Designing a minibinder for a Microcoleus plasmid mobilization protein

The target is a plasmid mobilization protein from an unclassified Microcoleus, possibly just one domain of it.

Target sequence: MPRQLHRTETYLLRLTPQEKETWTSMAISARLTIAELIRKRMAGCHIKTITRINFQVHLLLGEITQNLLQISQNLDQIDYQNASQIDSIVKTIDKIRLQLLSTDTTD

Starting binder: MSKKEKEEIIRKLRRVARLIREYKKLLKKADSKDRKELVEIAIELIKPVIEINLEAFEIFEKE

Predicted complex (target, then binder):
């Protein structure tokens, strides 16, 4: 008998009762074990992830907007025009932050 | 955009983030009269942030 590679590693996954019933039903319908179902789903799964650089920029821009908002809050009752300018800049930055999170990384 | 160019954008953003933190500390210590003048200067400091963000936006949007 030729030697086969065996699965030697285990990962325990806790499930709700509803998850267990749903996954069991899916496996039965596909004529698979639950382990085979999970492996096939993972093999075909494309998980959208954020690049490391996009995440770093997202965090830096978040720090910038947080500090700008604190500056704007200190001005709101005294210098409404400058507070409004800062708030507009924060909105522009937040738009970029959202686009950084929605970038497709499945290259 | 190369990895080198993206890392340069990060370095610029870190420098600007540090400047804004220090400026916020100065604003909290200033008298209310000086606070208005310091905020006007802060808007001029934010201009490089806008330029860097527009550059990054064009680069990351095209990827």
């Amino acid at each position: 008998m030729p030697r086969q590679l065996h699965r030697t590693e285990t990962y325990l996954l806790r499930l709700t009762p509803q998850e267990k019933e749903t996954w069991t039903s899916m496996a039965i319908s596909a004529r698979l074990t639950i382990a085979e179902l999970i492996r096939k789903r993972m093999a075909g799964c494309h998980i959208k992830t954020i690049t490391r650089i996009n995440f770093q920029v997202h965090l830096l821009l978040g720090e910038i907007t947080q500090n700008l908002l604190q500056i704007s809050q200190n001005l709101d009752q005294i210098d409404y025009q400058n507070a409004s300018q800062i708030d507009s800049i924060v909105k522009t930055i937040d738009k970029i932050r959202l686009q950084l999170l929605s970038t497709d990384t499945t290259d | 955009m190369s990895k080198k160019e993206k890392e340069e954008i990060i370095r610029k953003l870190r420098r600007v983030a540090r400047l804004i933190r220090e400026y916020k500390k100065l604003l909290k210590k200033a008298d209310s009269k000086d606070r208005k003048e310091l905020v006007e200067i802060a808007i001029e400091l934010i201009k490089p942030v806008i330029e860097i963000n527009l550059e990054a936006f064009e680069i990351f949007e095209k990827e």

All structures and outcomes here come from computer prediction, and real binding may differ.

Round 1. Does the binder mutation I46L make predicted binding tighter, looser or the same compared with the reference (the best design so far, here the starting binder)? Result: looser. I46, in the binder's second helix, rests on a hydrophobic patch formed by target L68, I86 and I89. With leucine, the binder cannot be placed reliably. Leucine has the same size but branches differently, so shape may matter here.

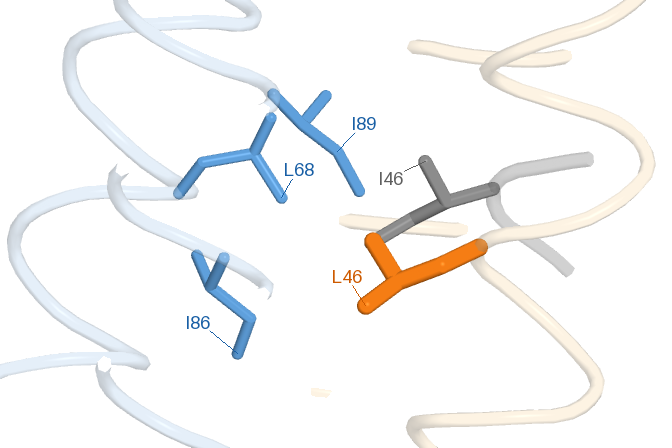
I46L near target L68, I86 and I89, with the old side chain in gray, the new one in orange and target residues in blue. Dashes in these pictures mark polar contacts in a single prediction; a bond that most other predictions lack is treated as absent in the text.

Round 2. Does I46L+I50Q+F57L give better predicted affinity than the reference? Result: no, about equal affinity. Along the second helix, L46 keeps target I86 and I89 but loses L68, polar Q50 only grazes I89, and L57 keeps I96 but loses Q99. One or both companion mutations apparently offset I46L, though these thinner contacts do not show how.

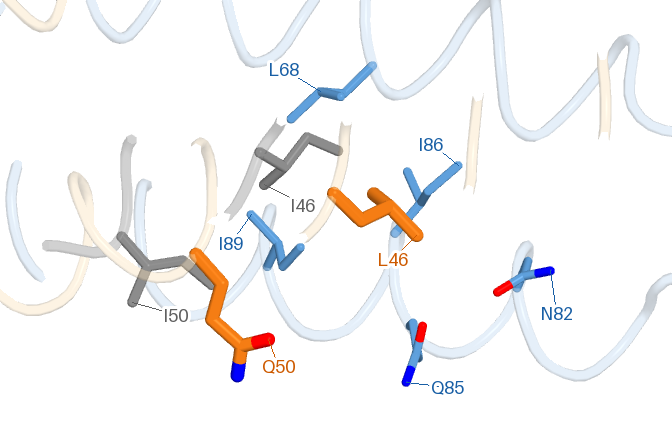
I46L and I50Q with target L68, N82, Q85, I86 and I89.

Round 3. Statement: I10V would impair predicted recognition of the target. True? Result: not true; recognition stays steady. In the first helix, I10 lies against target I53 and Q56. Valine, one carbon shorter, only brushes these and nearby V57 and L60, so close packing here seems dispensable.

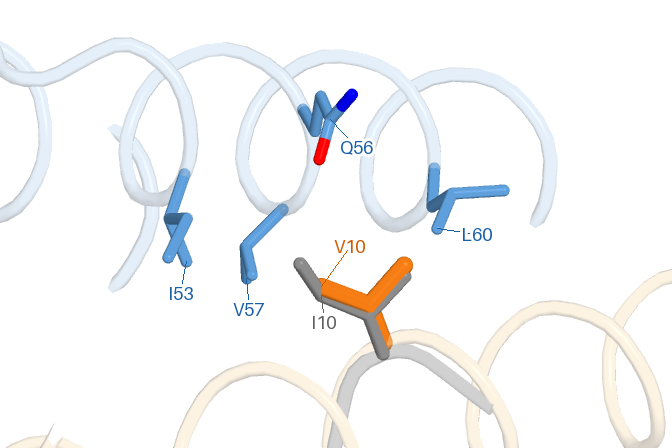
I10V with target I53, Q56, V57 and L60.

Round 4. Is R14H a predicted upgrade? Result: no, a downgrade. R14, in the first helix, leans on target L60, and the histidine variant has no dependable docking position. Arginine's long, flexible stem may cover leucine better than a short, polar ring can.

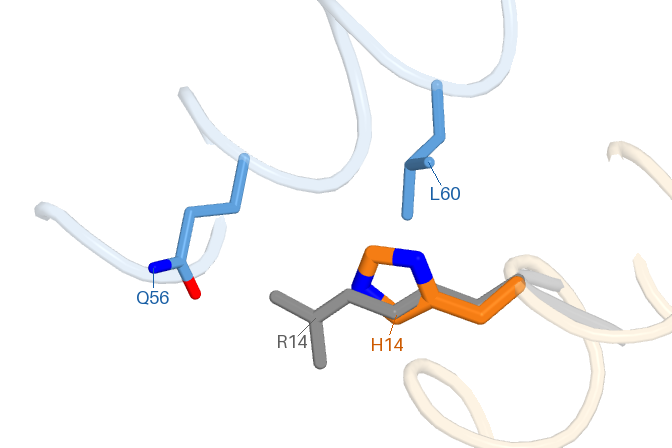
R14H with target Q56 and L60.

Round 5. What is the verdict on R14Y+I20Y+K24L: tighter, looser or the same predicted binding? Result: looser. The mutations alter three first-helix contacts: R14 with target L60, I20 with I64 and L68, and K24 with N67, Q70 and I71. The variant's placement is uncertain. Tyrosines may crowd the interface, and leucine cannot make lysine's hydrogen bonds to N67 and Q70, but no single cause is isolated.

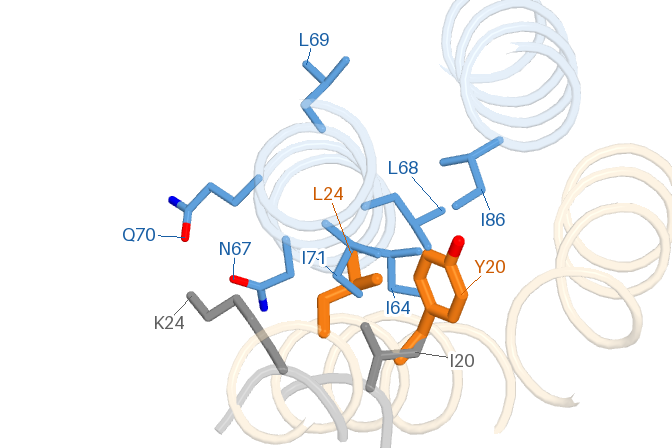
I20Y and K24L, laid onto the earlier design's pose, with target I64, N67, L68, L69, Q70, I71 and I86.

Round 6. Is L13I+L27F+K36Q expected to improve affinity over the reference? Result: no, poorer affinity. In the first helix, L13 nestles against target V57, L60 and L61, and L27 against I71; second-helix K36 hardly reaches D79. No trustworthy complex emerges. Reshaping two hydrophobic contacts could spoil the fit, although the lost charge may also contribute.

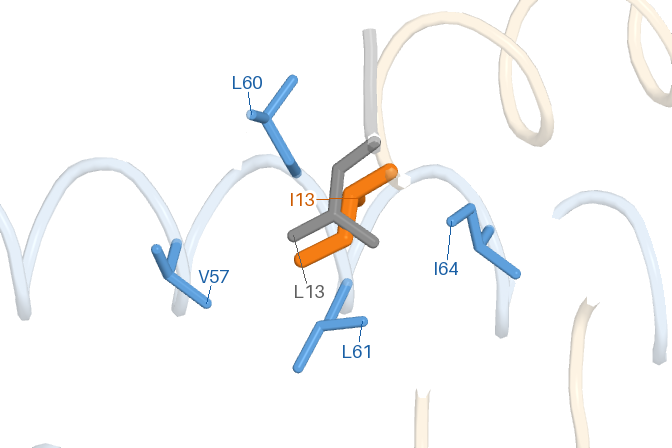
L13I with target V57, L60, L61 and I64.

Round 7. Statement: K28E+E40A+I43R would impair predicted recognition. True? Result: true, recognition would be impaired. K28, late in the first helix, skims target Q70. In the second helix, E40 has no lasting contact and I43 rests on target N82. The variant finds no convincing binding position, and with three charges altered together, the cause remains open.

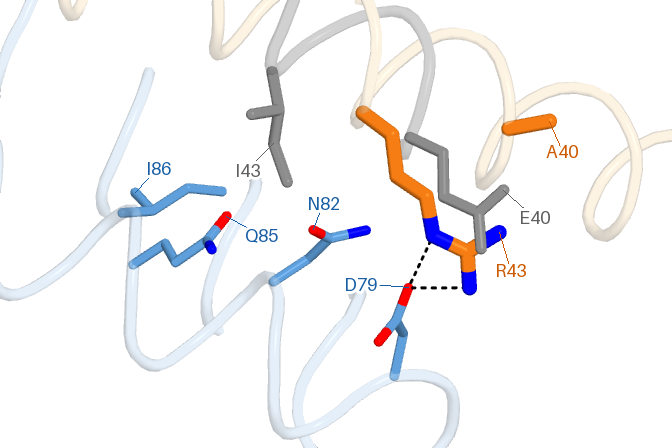
I43R and E40A with target D79, N82, Q85 and I86.

Round 8. Is I10V+K28L a predicted upgrade? Result: yes, an upgrade, and it becomes the reference. V10 makes the same faint contacts as in round 3, while position 28 trades a light touch on target Q70 for one on N74. Since I10V alone was neutral, K28L probably supplies the gain, alone or in concert with it. The contacts hardly explain why, though leucine suits a helix and removes a charge at the interface edge.

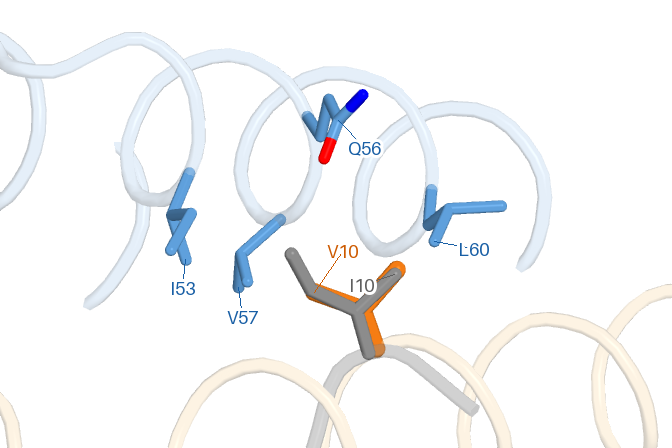
I10V with target I53, Q56, V57 and L60.

Round 9. Does L28M leave predicted binding tighter, looser or the same? Result: the same. Methionine grazes target N74 just as leucine does, suggesting that either nonpolar side chain serves at this edge. The reference keeps L28.

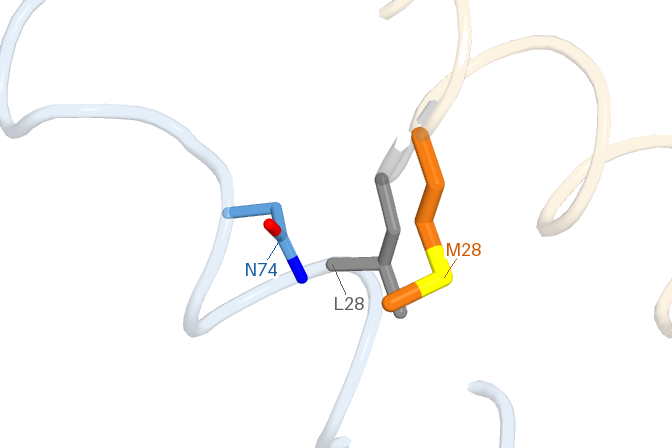
L28M with target N74.

Round 10. Does F57M give better predicted affinity than the reference? Result: no, about equal affinity. Flexible methionine retains the contact with target I96 and adds T92, while binder V39 loses target L75. An aromatic ring seems unnecessary at position 57.

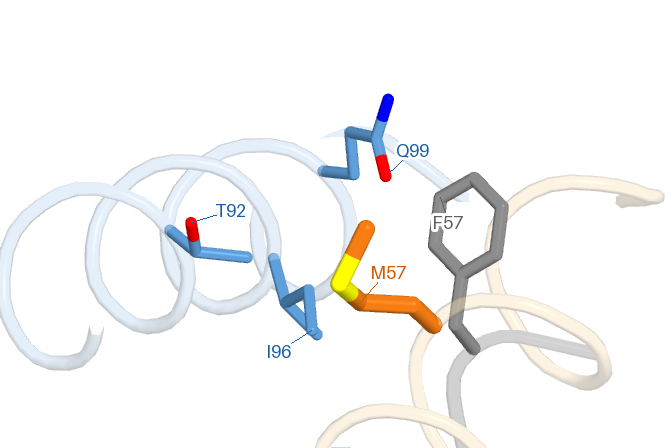
F57M with target T92, I96 and Q99.

Round 11. Statement: V10R would impair predicted recognition. True? Result: not true; recognition stays steady. Arginine reaches farther than valine and settles on target Q56 and V57, but binder L13 loses V57. Position 10 appears to tolerate very different side chains, and V10 stays.

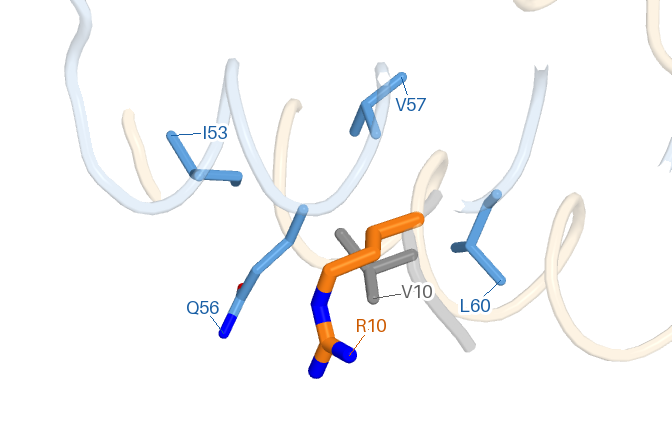
V10R with target I53, Q56, V57 and L60.

Round 12. Is V39S+A42L+I46L a predicted upgrade? Result: yes, an upgrade, and all three second-helix mutations enter the reference. V39 rested on target L75 and D79; serine keeps L75 and uses its hydroxyl to hydrogen-bond with N82. L42 just reaches L68 and I71, where alanine had no steady contact. Position 46 exchanges I86 for L68 and retains I89. The binder shifts, and its K36 forms a salt bridge with target D79. Credit cannot be divided, but the contrast with round 1 suggests that L46 depends on its surroundings.

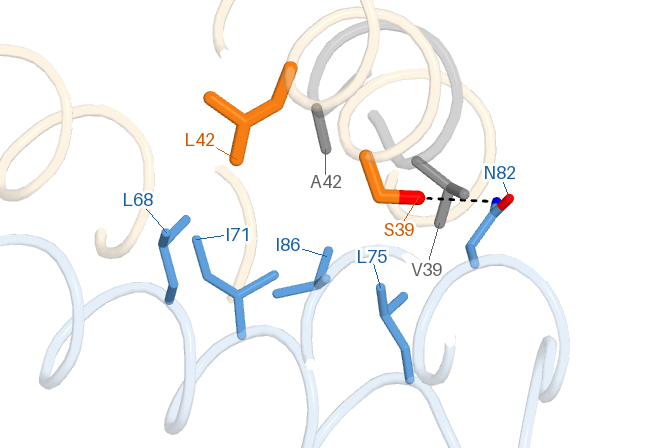
V39S and A42L, with the old binder laid onto the new pose, near target L68, I71, L75, N82 and I86.

Round 13. What is the verdict on A56I: tighter, looser or the same predicted binding? Result: tighter, making this the reference. Alanine, late in the second helix, has no steady partner, whereas isoleucine reaches target I96 and plausibly buries more hydrophobic surface. The binder shifts again: its I20 gains target N67 and L68, and its Y23 gains I71, while the K36 salt bridge and the S39 contact with L75 disappear.

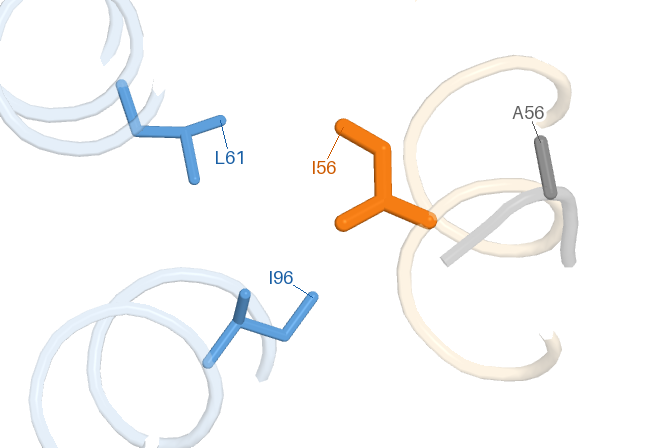
A56I, with the old binder laid onto the new pose, near target L61 and I96.

Round 14. Is K6M+E40R expected to improve affinity over the reference? Result: no, about equal affinity. Early in the first helix, K6 touches target I53 and hydrogen-bonds to N54. Methionine keeps I53 and replaces that bond with a nonpolar contact on V57, perhaps an even trade. Position 40 stays out of steady contact with either charge.

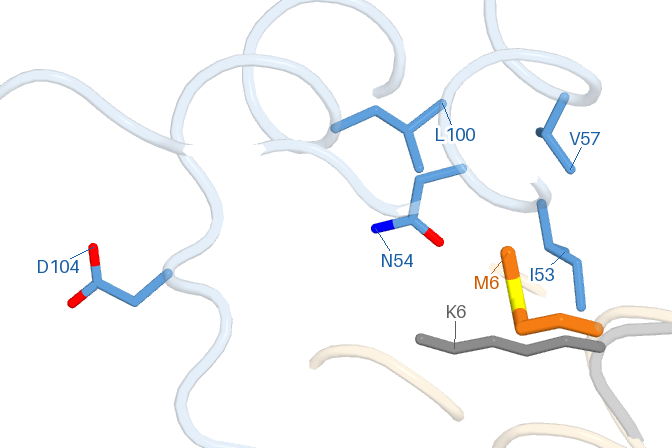
K6M with target I53, N54, V57, L100 and D104.

Round 15. Statement: R14H+L46W would impair predicted recognition. True? Result: true, recognition would be impaired. H14 still lies on target L60, and W46 adds Q85 to leucine's contacts with I86 and I89. Elsewhere, the binder loses the R35 salt bridge to target D76, an S39 hydrogen bond to N82 and the L42 contact with I71. Bulky tryptophan may disturb its neighbours, but R14H was unfavorable alone and could account for the decline.

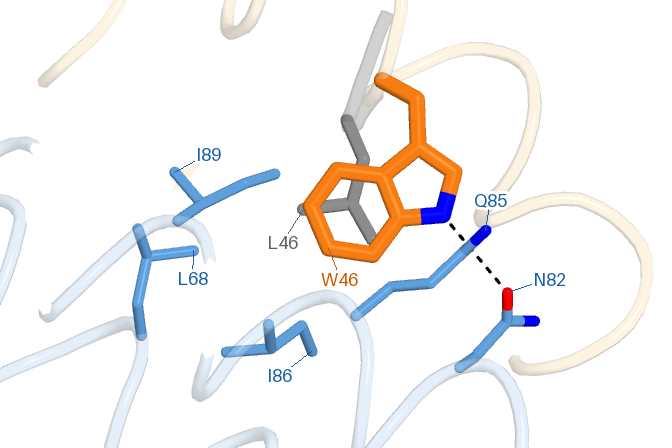
L46W with target L68, N82, Q85, I86 and I89.

Round 16. Is R11K a predicted upgrade? Result: no, more of a sidegrade. Neither side chain at this first-helix position keeps contact with the target, and the positive charge is preserved, which likely explains the lack of effect.

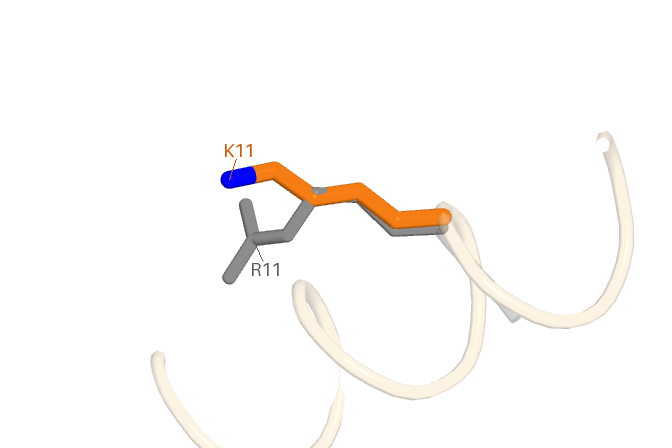
R11K, with no target residue close enough to be drawn.

Round 17. Does F57L make predicted binding tighter, looser or the same? Result: tighter, and the reference takes on L57. Both side chains rest on target I96, but with leucine, binder N53 reaches I96 too. The smaller side chain may let the helix settle closer. Methionine was neutral in round 10, but that was before I56 arrived next door, so the comparison is indirect.

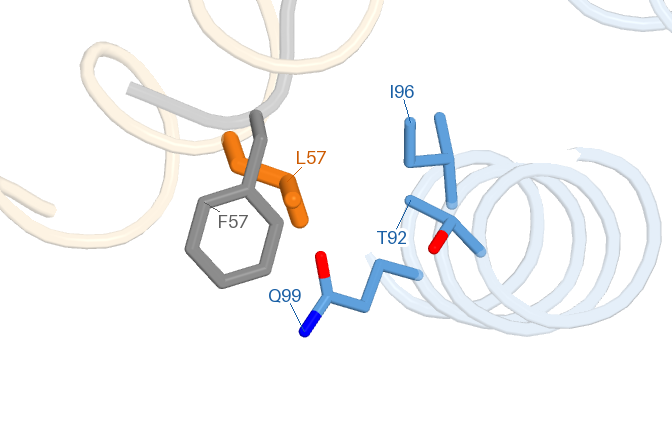
F57L with target T92, I96 and Q99.

Round 18. Does S39N+I43E give better predicted affinity than the reference? Result: no, about equal affinity. S39 hydrogen-bonds to target D79 and N82. Asparagine keeps the D79 bond and a backbone bond with N82, so it seems to fill much the same polar role. Position 43 remains marginal, with isoleucine brushing N82 and glutamate brushing Q81 and N82.

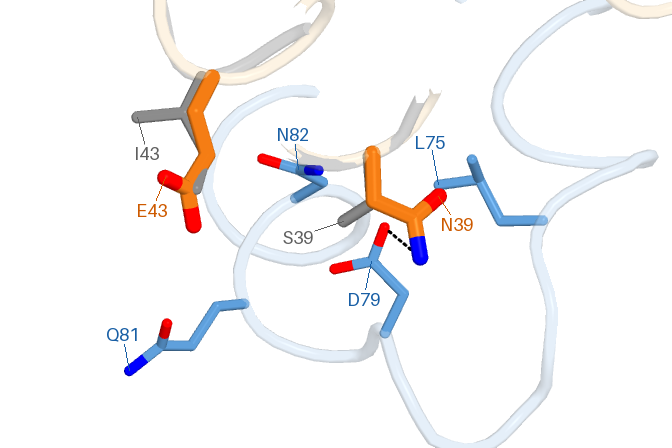
S39N and I43E with target L75, D79, Q81 and N82.

Round 19. Statement: A17L+S39N+I50T would impair predicted recognition. True? Result: not true; recognition stays steady, and the reference is unchanged. In the first helix, L17 adds target E63 to alanine's contact with I64. N39 behaves as in round 18, while the smaller, polar T50 loosens contact with I89 and only skims Q85. Gains and losses may cancel.

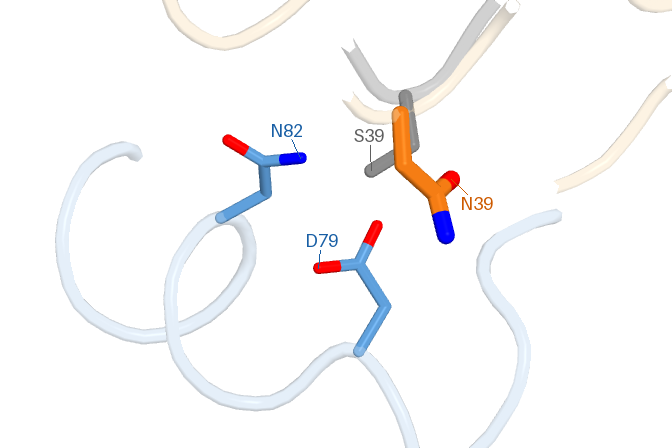
S39N with target D79 and N82.

The best design overall comes from round 17. It carries I10V+K28L+V39S+A42L+I46L+A56I+F57L, and is predicted to bind far better than the starting binder, with a confidently modelled interface.

Final binder: MSKKEKEEIVRKLRRVARLIREYKKLLLKADSKDRKELSEILIELLKPVIEINLEILEIFEKE

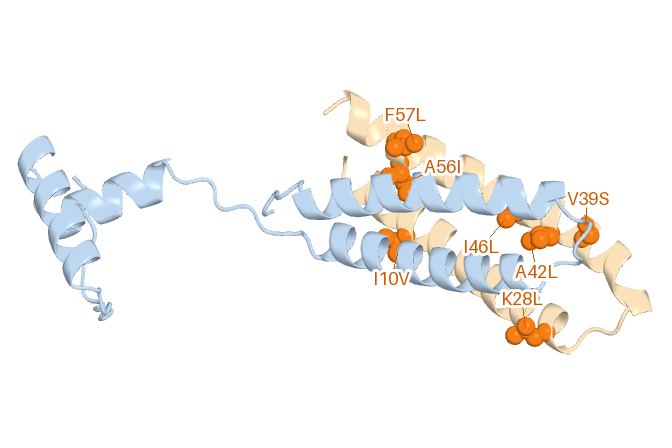
The whole final complex, with the target in pale blue, the binder in pale orange and side chains that differ from the start as orange spheres.

For this target, the predictions favor two helices presenting mostly medium-sized hydrophobic side chains. In the first, binder L13 covers target V57, L60 and L61; A17 and I20 meet I64; and Y23 and L27 cover I71. In the second, L42 meets I71, L46 meets I86 and I89, and V49 and I50 also rest on I89. Farther along, I56 and L57 share I96, each having improved predicted binding as a single mutation, and F60 reaches L100.

Polar partners border this core: binder R21 pairs with target E63, K24 hydrogen-bonds to N67 and Q70, and serine or asparagine at 39 engages D79 and N82. The predictions also favor arginine at 14, over target L60, and leucine or methionine at 28, beside N74. Positions 10 and 11 look tolerant.

They disfavor histidine at 14 and I46L alone in the starting binder. Aromatic replacements at 14, 20, 27 and 46 also call for caution, although tyrosine, phenylalanine and tryptophan were tried there only alongside other mutations.